User: A target tyrosine lies among oily side chains, with its hydroxyl hydrogen-bonded to a binder aspartate. What surrounds it in this odorant binding protein from Gryllus longicercus?

Target: MEYYTAVLLAVLFVAVYSGTQRDVKYSVDIGVVFLQECKKQFPGAEPKDIQLYSASNDTKCFLHCYFEKKGIMTGHTAHEDTVMKFINPDGRRKFIDENKWRKDVRNCVTISKRDCVCDTAHVYYLCVLESISRNEKVQRNNSTT

Starting minibinder: MTEEEKEKQREAIEKLLEWIREYKEEYPDFTADKIVDYGFLNPELLDIISEIEDFNEKFLELADKYVNGELTLDEFLDAIEE

In silico complex, binder last:
């Protein structure tokens, strides 16, 4: 009967662990709540302008706020695995050469460092978008040969 | 609240609902609450979202109901104004 006690403890552990996982998953999937919270914190932000080099400081800080809530960034640091999920929200984007995609995302961290986290987030975001475009072009060209 | 502004918002809403419907044809598990991340990845979609007043969790919940056939367009439009 020794494993009866072990089974009881395992069941209790699984129940607690499962509850924690549900909370984390729910947080990650609710982008509109994070968008609204960050808009409240930076009311001068113009989210439509985030892809412009001329985006306002409030818009850049809004972007950093969203990236922190999504777990994409902490301060000046981007979390590669979370970024890979962000660029592929439902897992449907095909990464023919995933190591190349990851390398390009890591390079964006180096390129984007600025004194202010808001500037860092904005340059990082633009770098990642360019990386997506570049990698997709390569993949299309390879599939035609 | 001009007639021009109402028309632009209605056009943006209809474009967003069409985008969601078309995307769900290929990916049936997609839910409208994921649209914000897709907006950050797609400037055309972000422009559409930016035209929508009161873009919030209630709006996205109603958008899912509409796309799933639980609401007509008129019912959706009435519900978002509540």
């Amino acid at each position: 009967m020794e494993y009866y006690t072990a089974v009881l403890l395992a069941v209790l552990f699984v129940a607690v662990y499962s509850g924690t996982q549900r909370d984390v998953k729910y947080s990650v999937d609710i982008g509109v709540v994070f968008l609204q919270e960050c808009k409240k914190q930076f009311p001068g932000a113009e989210p439509k302008d985030i892809q412009l080099y001329s985006a306002s400081n409030d818009t850049k800080c809004f972007l950093h706020c969203y990236f922190e809530k999504k777990g994409i960034m902490t301060g000046h640091t981007a979390h590669e695995d979370t970024v890979m999920k962000f660029i592929n929200p439902d897992g449907r984007r095909k990464f023919i050469d995933e190591n190349k995609w990851r390398k390009d995302v890591r390079n964006c961290v180096t390129i984007s460092k600025r004194d202010c986290v808001c500037d860092t987030a904005h340059v990082y975001y633009l770098c990642v978008l360019e990386s997506i475009s570049r990698n997709e072009k390569v993949q299309r060209n390879n599939s035609t040969t | 609240m001009t007639e021009e502004e109402k028309e632009k918002q209605r056009e943006a809403i209809e474009k967003l609902l069409e985008w969601i419907r078309e995307y769900k044809e290929e990916y049936p598990d997609f839910t409208a609450d994921k649209i914000v991340d897709y907006g950050f990845l797609n400037p055309e979609l972000l422009d559409i979202i930016s035209e929508i007043e009161d873009f919030n969790e209630k709006f996205l919940e109603l958008a899912d109901k509409y796309v799933n056939g639980e609401l007509t367009l008129d019912e959706f439009l009435d519900a978002i104004e509540e």

Advisor: That is the target's Tyr66, in a mostly helical site that includes Leu35, Phe62, Phe86 and Tyr125, with charged Lys70, Asp90 and Arg92 also meeting the binder. Every structure and binding verdict here comes from computation, not experiment.

User: What happens when the binder's Phe40 goes to Tyr?

Advisor: Phe40 nestles among the target's Leu35, Ile50, Phe62, Leu63, Tyr66 and Phe86. The mutation is predicted to be severely damaging, and no reliable binding arrangement emerges. This oily pocket probably accommodates a hydroxyl poorly.

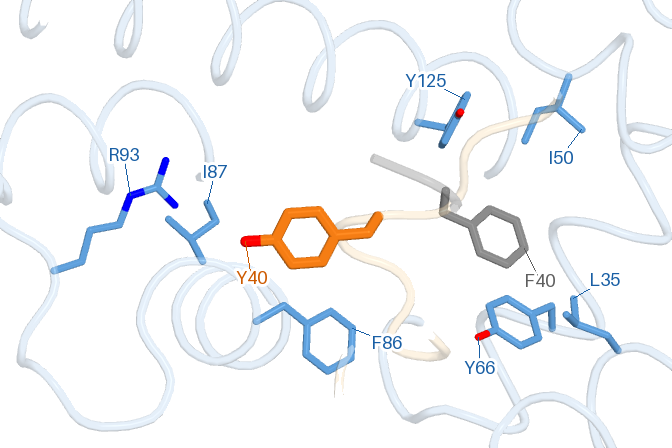
Phe40 to Tyr near target Tyr66, Phe86 and Tyr125, with the old side chain gray, the new one orange and target residues blue. These views use one predicted model apiece and draw its polar contacts as dashes; some don't hold up in repeat predictions, and the text doesn't count them.

User: What about Phe55 to Asn with Glu57 to Gln?

Advisor: Phe55 rests on the target's Val32 and Leu35, while Glu57 grazes Ile30, Val32 and Val33. The pair is predicted to weaken binding greatly. Asn55 makes no lasting contact and Gln57 only brushes target Ile30, so lost hydrophobic packing is a plausible cause.

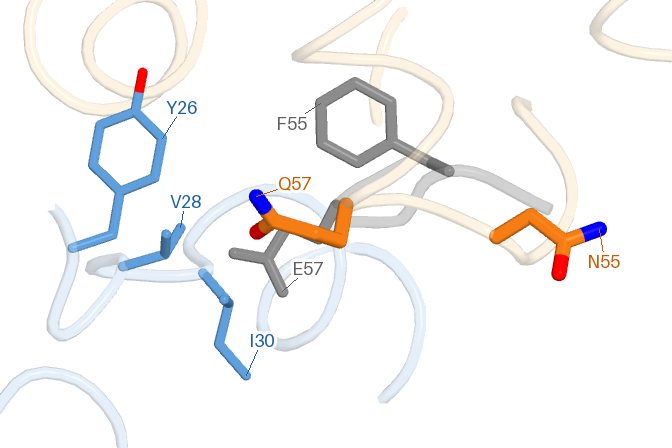
Phe55 to Asn and Glu57 to Gln, the old binder overlaid on the new pose, with target Tyr26, Val28 and Ile30.

User: Lys8 to Glu with Ser50 to Trp?

Advisor: Lys8 is off the interface, and Ser50 just reaches the target's Lys48. This variant is predicted to be advantageous and becomes the working design. Trp50 lies against target Lys39, Ala45, Pro47 and Phe62, its backbone hydrogen-bonding to Lys39. Glu8 stays clear, so the large ring probably contributes, though the mutations come together.

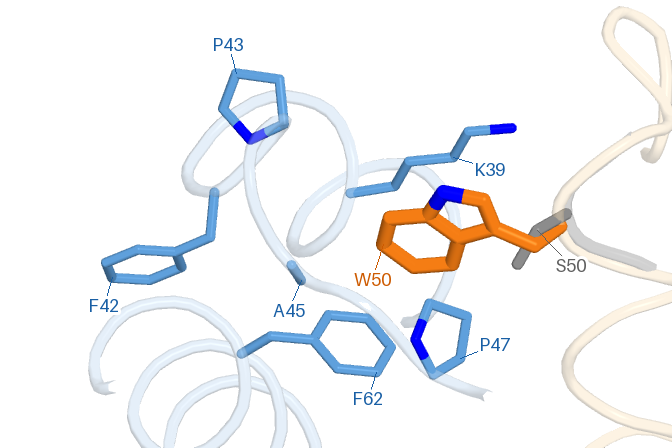
Ser50 to Trp, the old binder overlaid on the new pose, with target Lys39, Ala45, Pro47 and Phe62.

User: And Glu57 to Tyr?

Advisor: Glu57 now leans on the target's Val33. The change is predicted to be neutral and is not kept. Tyr57 merely skims target Val28, Asp29 and Val32, suggesting a peripheral position.

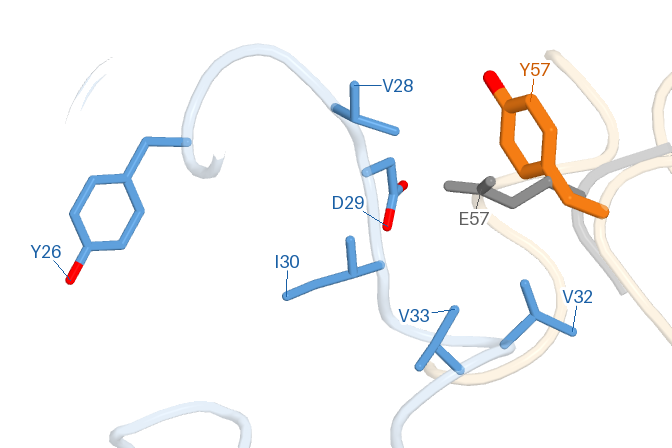
Glu57 to Tyr near target Val28, Asp29, Val32 and Val33.

User: How does Leu45 to Ile fare?

Advisor: Leu45, in the binder's third helix, has no consistent target contact. The mutation is predicted to strengthen binding and joins the working design. Ile45 makes none either, so contacts don't explain the gain.

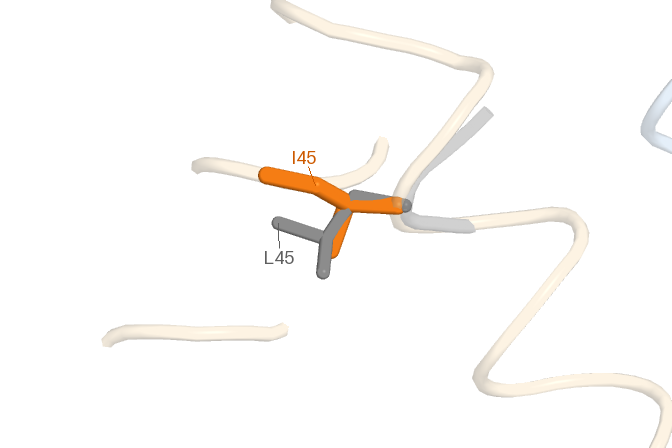
Leu45 to Ile, with no target residue close enough to draw.

User: Take Val36 to Leu, Phe40 to Trp and Glu57 to Arg together.

Advisor: Val36 fits against the target's Gly31, Val32, Leu35 and Tyr66, Phe40 fills its pocket, and Glu57 meets Val33. The combination is predicted to be highly deleterious. Leu36 loses target Tyr66, Trp40 loses Phe62 among others, and Arg57 hardly makes contact. The larger side chains at 36 and 40 may fit poorly, but neither is isolated.

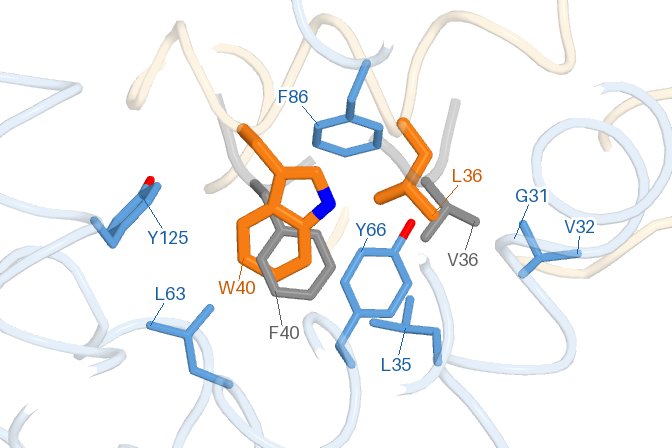
Val36 to Leu and Phe40 to Trp among target Val32, Leu35, Tyr66 and Phe86.

User: What of Pro43 to Phe, Ile48 to Val and Asn56 to Asp?

Advisor: Pro43 touches the target's Gln51, Ile48 has no regular partner, and Asn56 grazes Val32. Together they are predicted to be beneficial, and all enter the working design. Phe43 spreads across target Ile50, Gln51, Tyr125 and Leu129, while the other positions gain no contacts. Added hydrophobic burial is a likely explanation, though Phe43 is never tried alone.

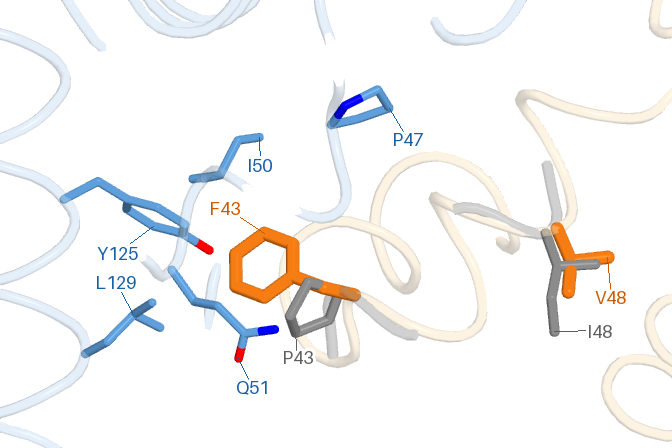
Pro43 to Phe and Ile48 to Val, with target Ile50, Gln51, Tyr125 and Leu129.

User: Tyr23 to Arg, Leu46 to Lys and Phe55 to Trp?

Advisor: Tyr23 brushes the target's Arg92, Leu46 sits on Pro47, and Phe55 covers Val32 and Leu35. This set is predicted to weaken binding sharply, leaving the binder's placement uncertain. Charge repulsion, lost oily contact or crowding could each be responsible.

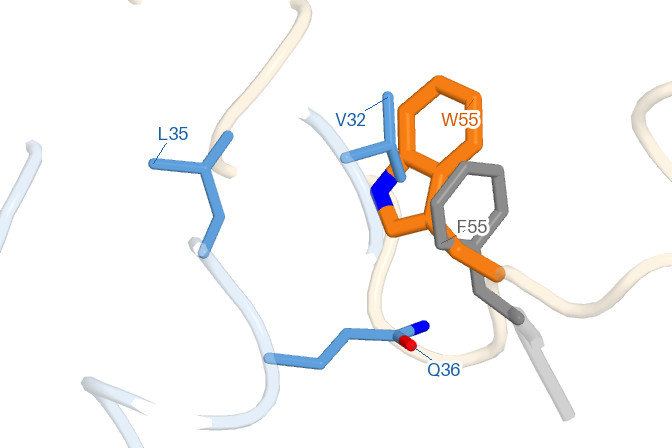
Phe55 to Trp beside target Val32, Leu35 and Gln36.

User: How about Asp37 to Glu with Asp47 to Tyr?

Advisor: Asp37 hydrogen-bonds to the target's Tyr66 and forms a salt bridge with Lys70; Asp47 touches Lys48. The variant is predicted to be damaging. Glu37 keeps the salt bridge but loses the Tyr66 bond, while Tyr47 adds hydrogen bonds to target Gln51 and the Lys48 backbone. Aspartate's shorter reach may matter more than those additions.

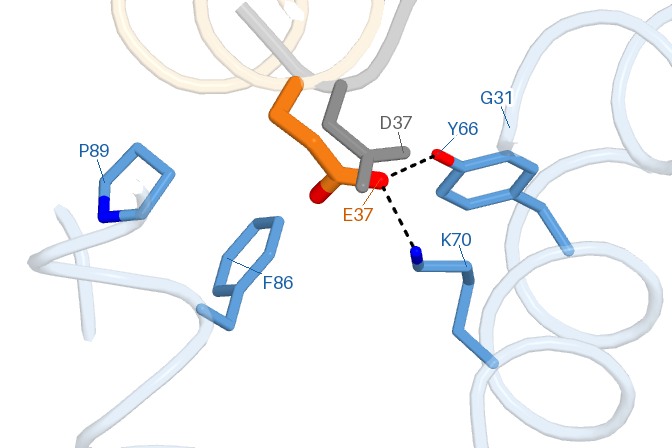
Asp37 to Glu near target Tyr66, Lys70 and Pro89.

User: What does Tyr38 to Gln do?

Advisor: Tyr38 lies on the target's Pro89 and hydrogen-bonds to Asp90. Replacing it is predicted to weaken binding. Gln38 loses both and only skims target Arg92, suggesting that this loop suits a ring with a polar tip.

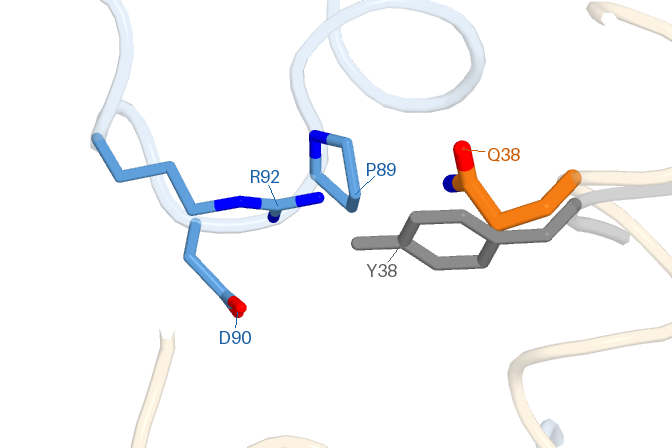
Tyr38 to Gln beside target Pro89, Asp90 and Arg92.

User: And Asp33 to Ile?

Advisor: Asp33 sits against the target's Asp29, despite their like charges. The mutation is predicted to be strongly deleterious. Ile33 finds no stable partner, the binder shifts, and its Val36 leaves target Gly31 and Val32. Asp33 may help set the local geometry.

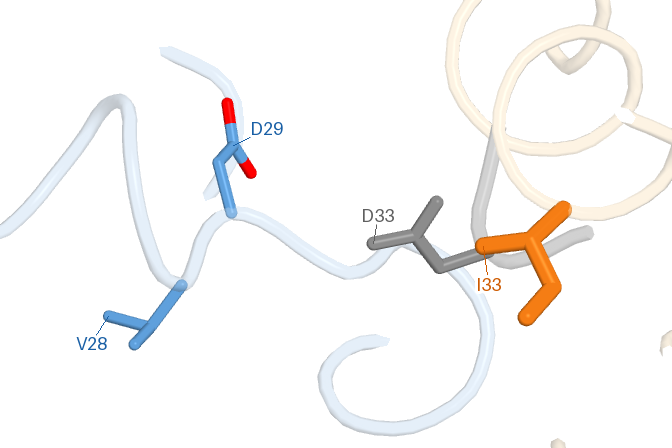
Asp33 to Ile near target Val28 and Asp29.

User: Consider Lys34 to Asp, Val36 to Ile and Trp50 to Ser.

Advisor: Lys34 grazes the target's Asp90, Val36 occupies the Gly31 and Tyr66 patch, and Trp50 spans Lys39, Ala45, Pro47 and Phe62. These mutations are predicted to be damaging. Asp34 loses contact, Ile36 keeps valine's partners, and Ser50 reaches only target Lys48. Removing the tryptophan is the likeliest cost.

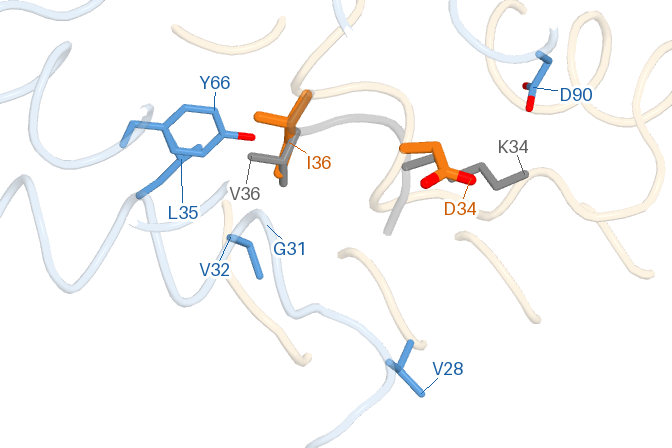
Lys34 to Asp and Val36 to Ile, with target Gly31, Val32, Tyr66 and Asp90.

User: Asp33 to Asn, Leu41 to Phe and Glu57 to Gln?

Advisor: Asp33 adjoins the target's Asp29, Leu41 rests on Ile87, and Glu57 brushes Asp29 and Val32. Binding is predicted to weaken. Phe41 adds target Phe86, Leu129 and Ile132, Gln57 changes little, and Asn33 just reaches Val28. Losing Asp33 may again hurt, though the causes can't be separated.

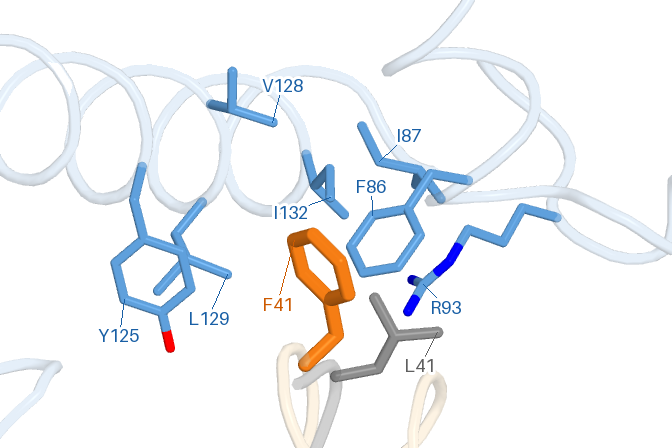
Leu41 to Phe among target Phe86, Ile87, Leu129 and Ile132.

User: What about Tyr38 to Val, Leu41 to Met and Leu46 to Ala?

Advisor: Tyr38 holds the target's Pro89 and Asp90, Leu41 meets Ile87, and Leu46 meets Pro47. The variant is predicted to be very damaging. Met41 gains partners, but Val38 lacks the hydrogen bond, Ala46 loses contact, and the binder moves. Shrinking those side chains probably removes useful support.

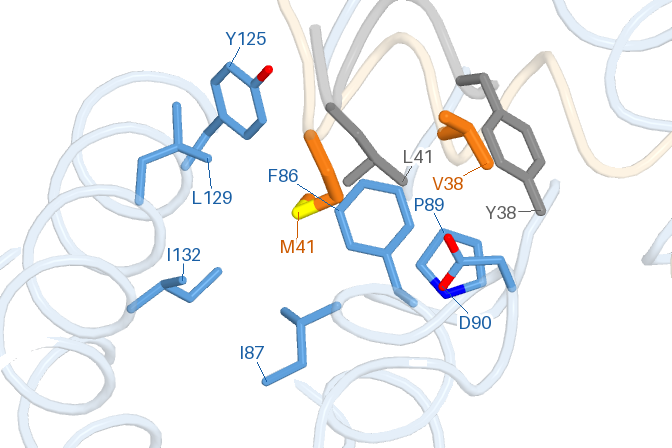
Tyr38 to Val and Leu41 to Met near target Ile87, Pro89, Asp90 and Leu129.

User: And Trp50 to Met?

Advisor: Trp50 covers the target's Lys39, Ala45, Pro47 and Phe62. This mutation is predicted to weaken binding substantially. Met50 keeps Lys39 and Pro47 and adds target Leu35, but loses Ala45, Phe62 and the backbone hydrogen bond. The surface apparently needs a broad ring as well as hydrophobicity.

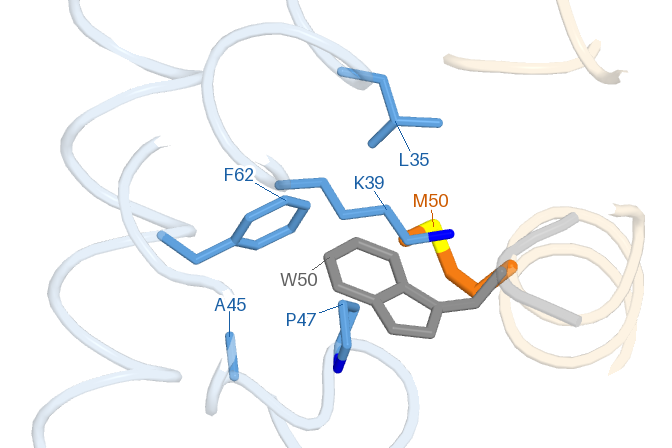
Trp50 to Met beside target Leu35, Lys39, Pro47 and Phe62.

User: How do Glu26 to Gln and Leu60 to Trp fare?

Advisor: Glu26 forms a salt bridge with the target's Arg92, and Leu60 touches Val32. The pair is predicted to be highly deleterious. Gln26 retains only a hydrogen bond. Trp60 still meets Val32, but the binder's Val36 loses target Gly31 and Tyr66. Lost charge pairing, added bulk or both may be responsible.

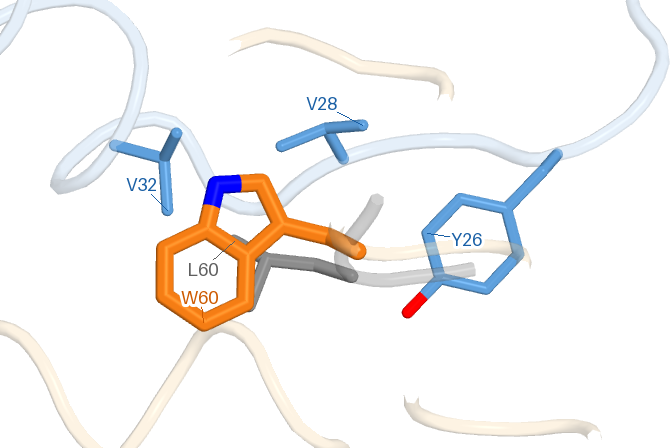
Leu60 to Trp near target Tyr26, Val28 and Val32.

User: Which design comes out best, and what does this target want?

Advisor: The best carries Lys8 to Glu, Pro43 to Phe, Leu45 to Ile, Ile48 to Val, Ser50 to Trp and Asn56 to Asp. It is predicted to bind far better than the start, with a confidently modelled interface.

Final design: MTEEEKEEQREAIEKLLEWIREYKEEYPDFTADKIVDYGFLNFEILDVIWEIEDFDEKFLELADKYVNGELTLDEFLDAIEE

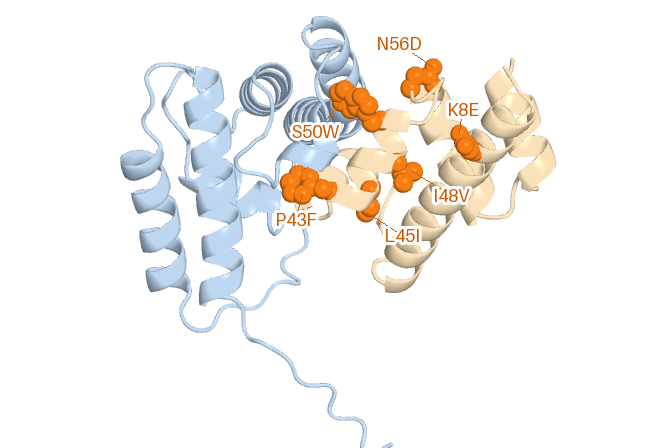
The whole final complex, target pale blue and binder pale orange, with side chains that differ from the start as orange spheres.

The predictions favor fitted aromatics on the binder: Phe40 in the oily pocket by target Tyr66, Trp50 across Lys39 and Pro47, and Tyr38 against Pro89 and Asp90. They also favor keeping the binder's Asp33, despite the nearby negative charge.

Evidence from combined mutations, which is less certain, supports binder Phe43 against target Tyr125 and Leu129, Phe55 over Val32 and Leu35, a compact Val36, and leucines at 41, 46 and 60. It likewise supports binder Asp37 pairing with target Tyr66 and Lys70, and Glu26 with Arg92.

The predictions argue against a hydroxyl at binder position 40, smaller side chains at 38 or 50, and isoleucine at 33, and more tentatively against tryptophan at 40, 55 or 60.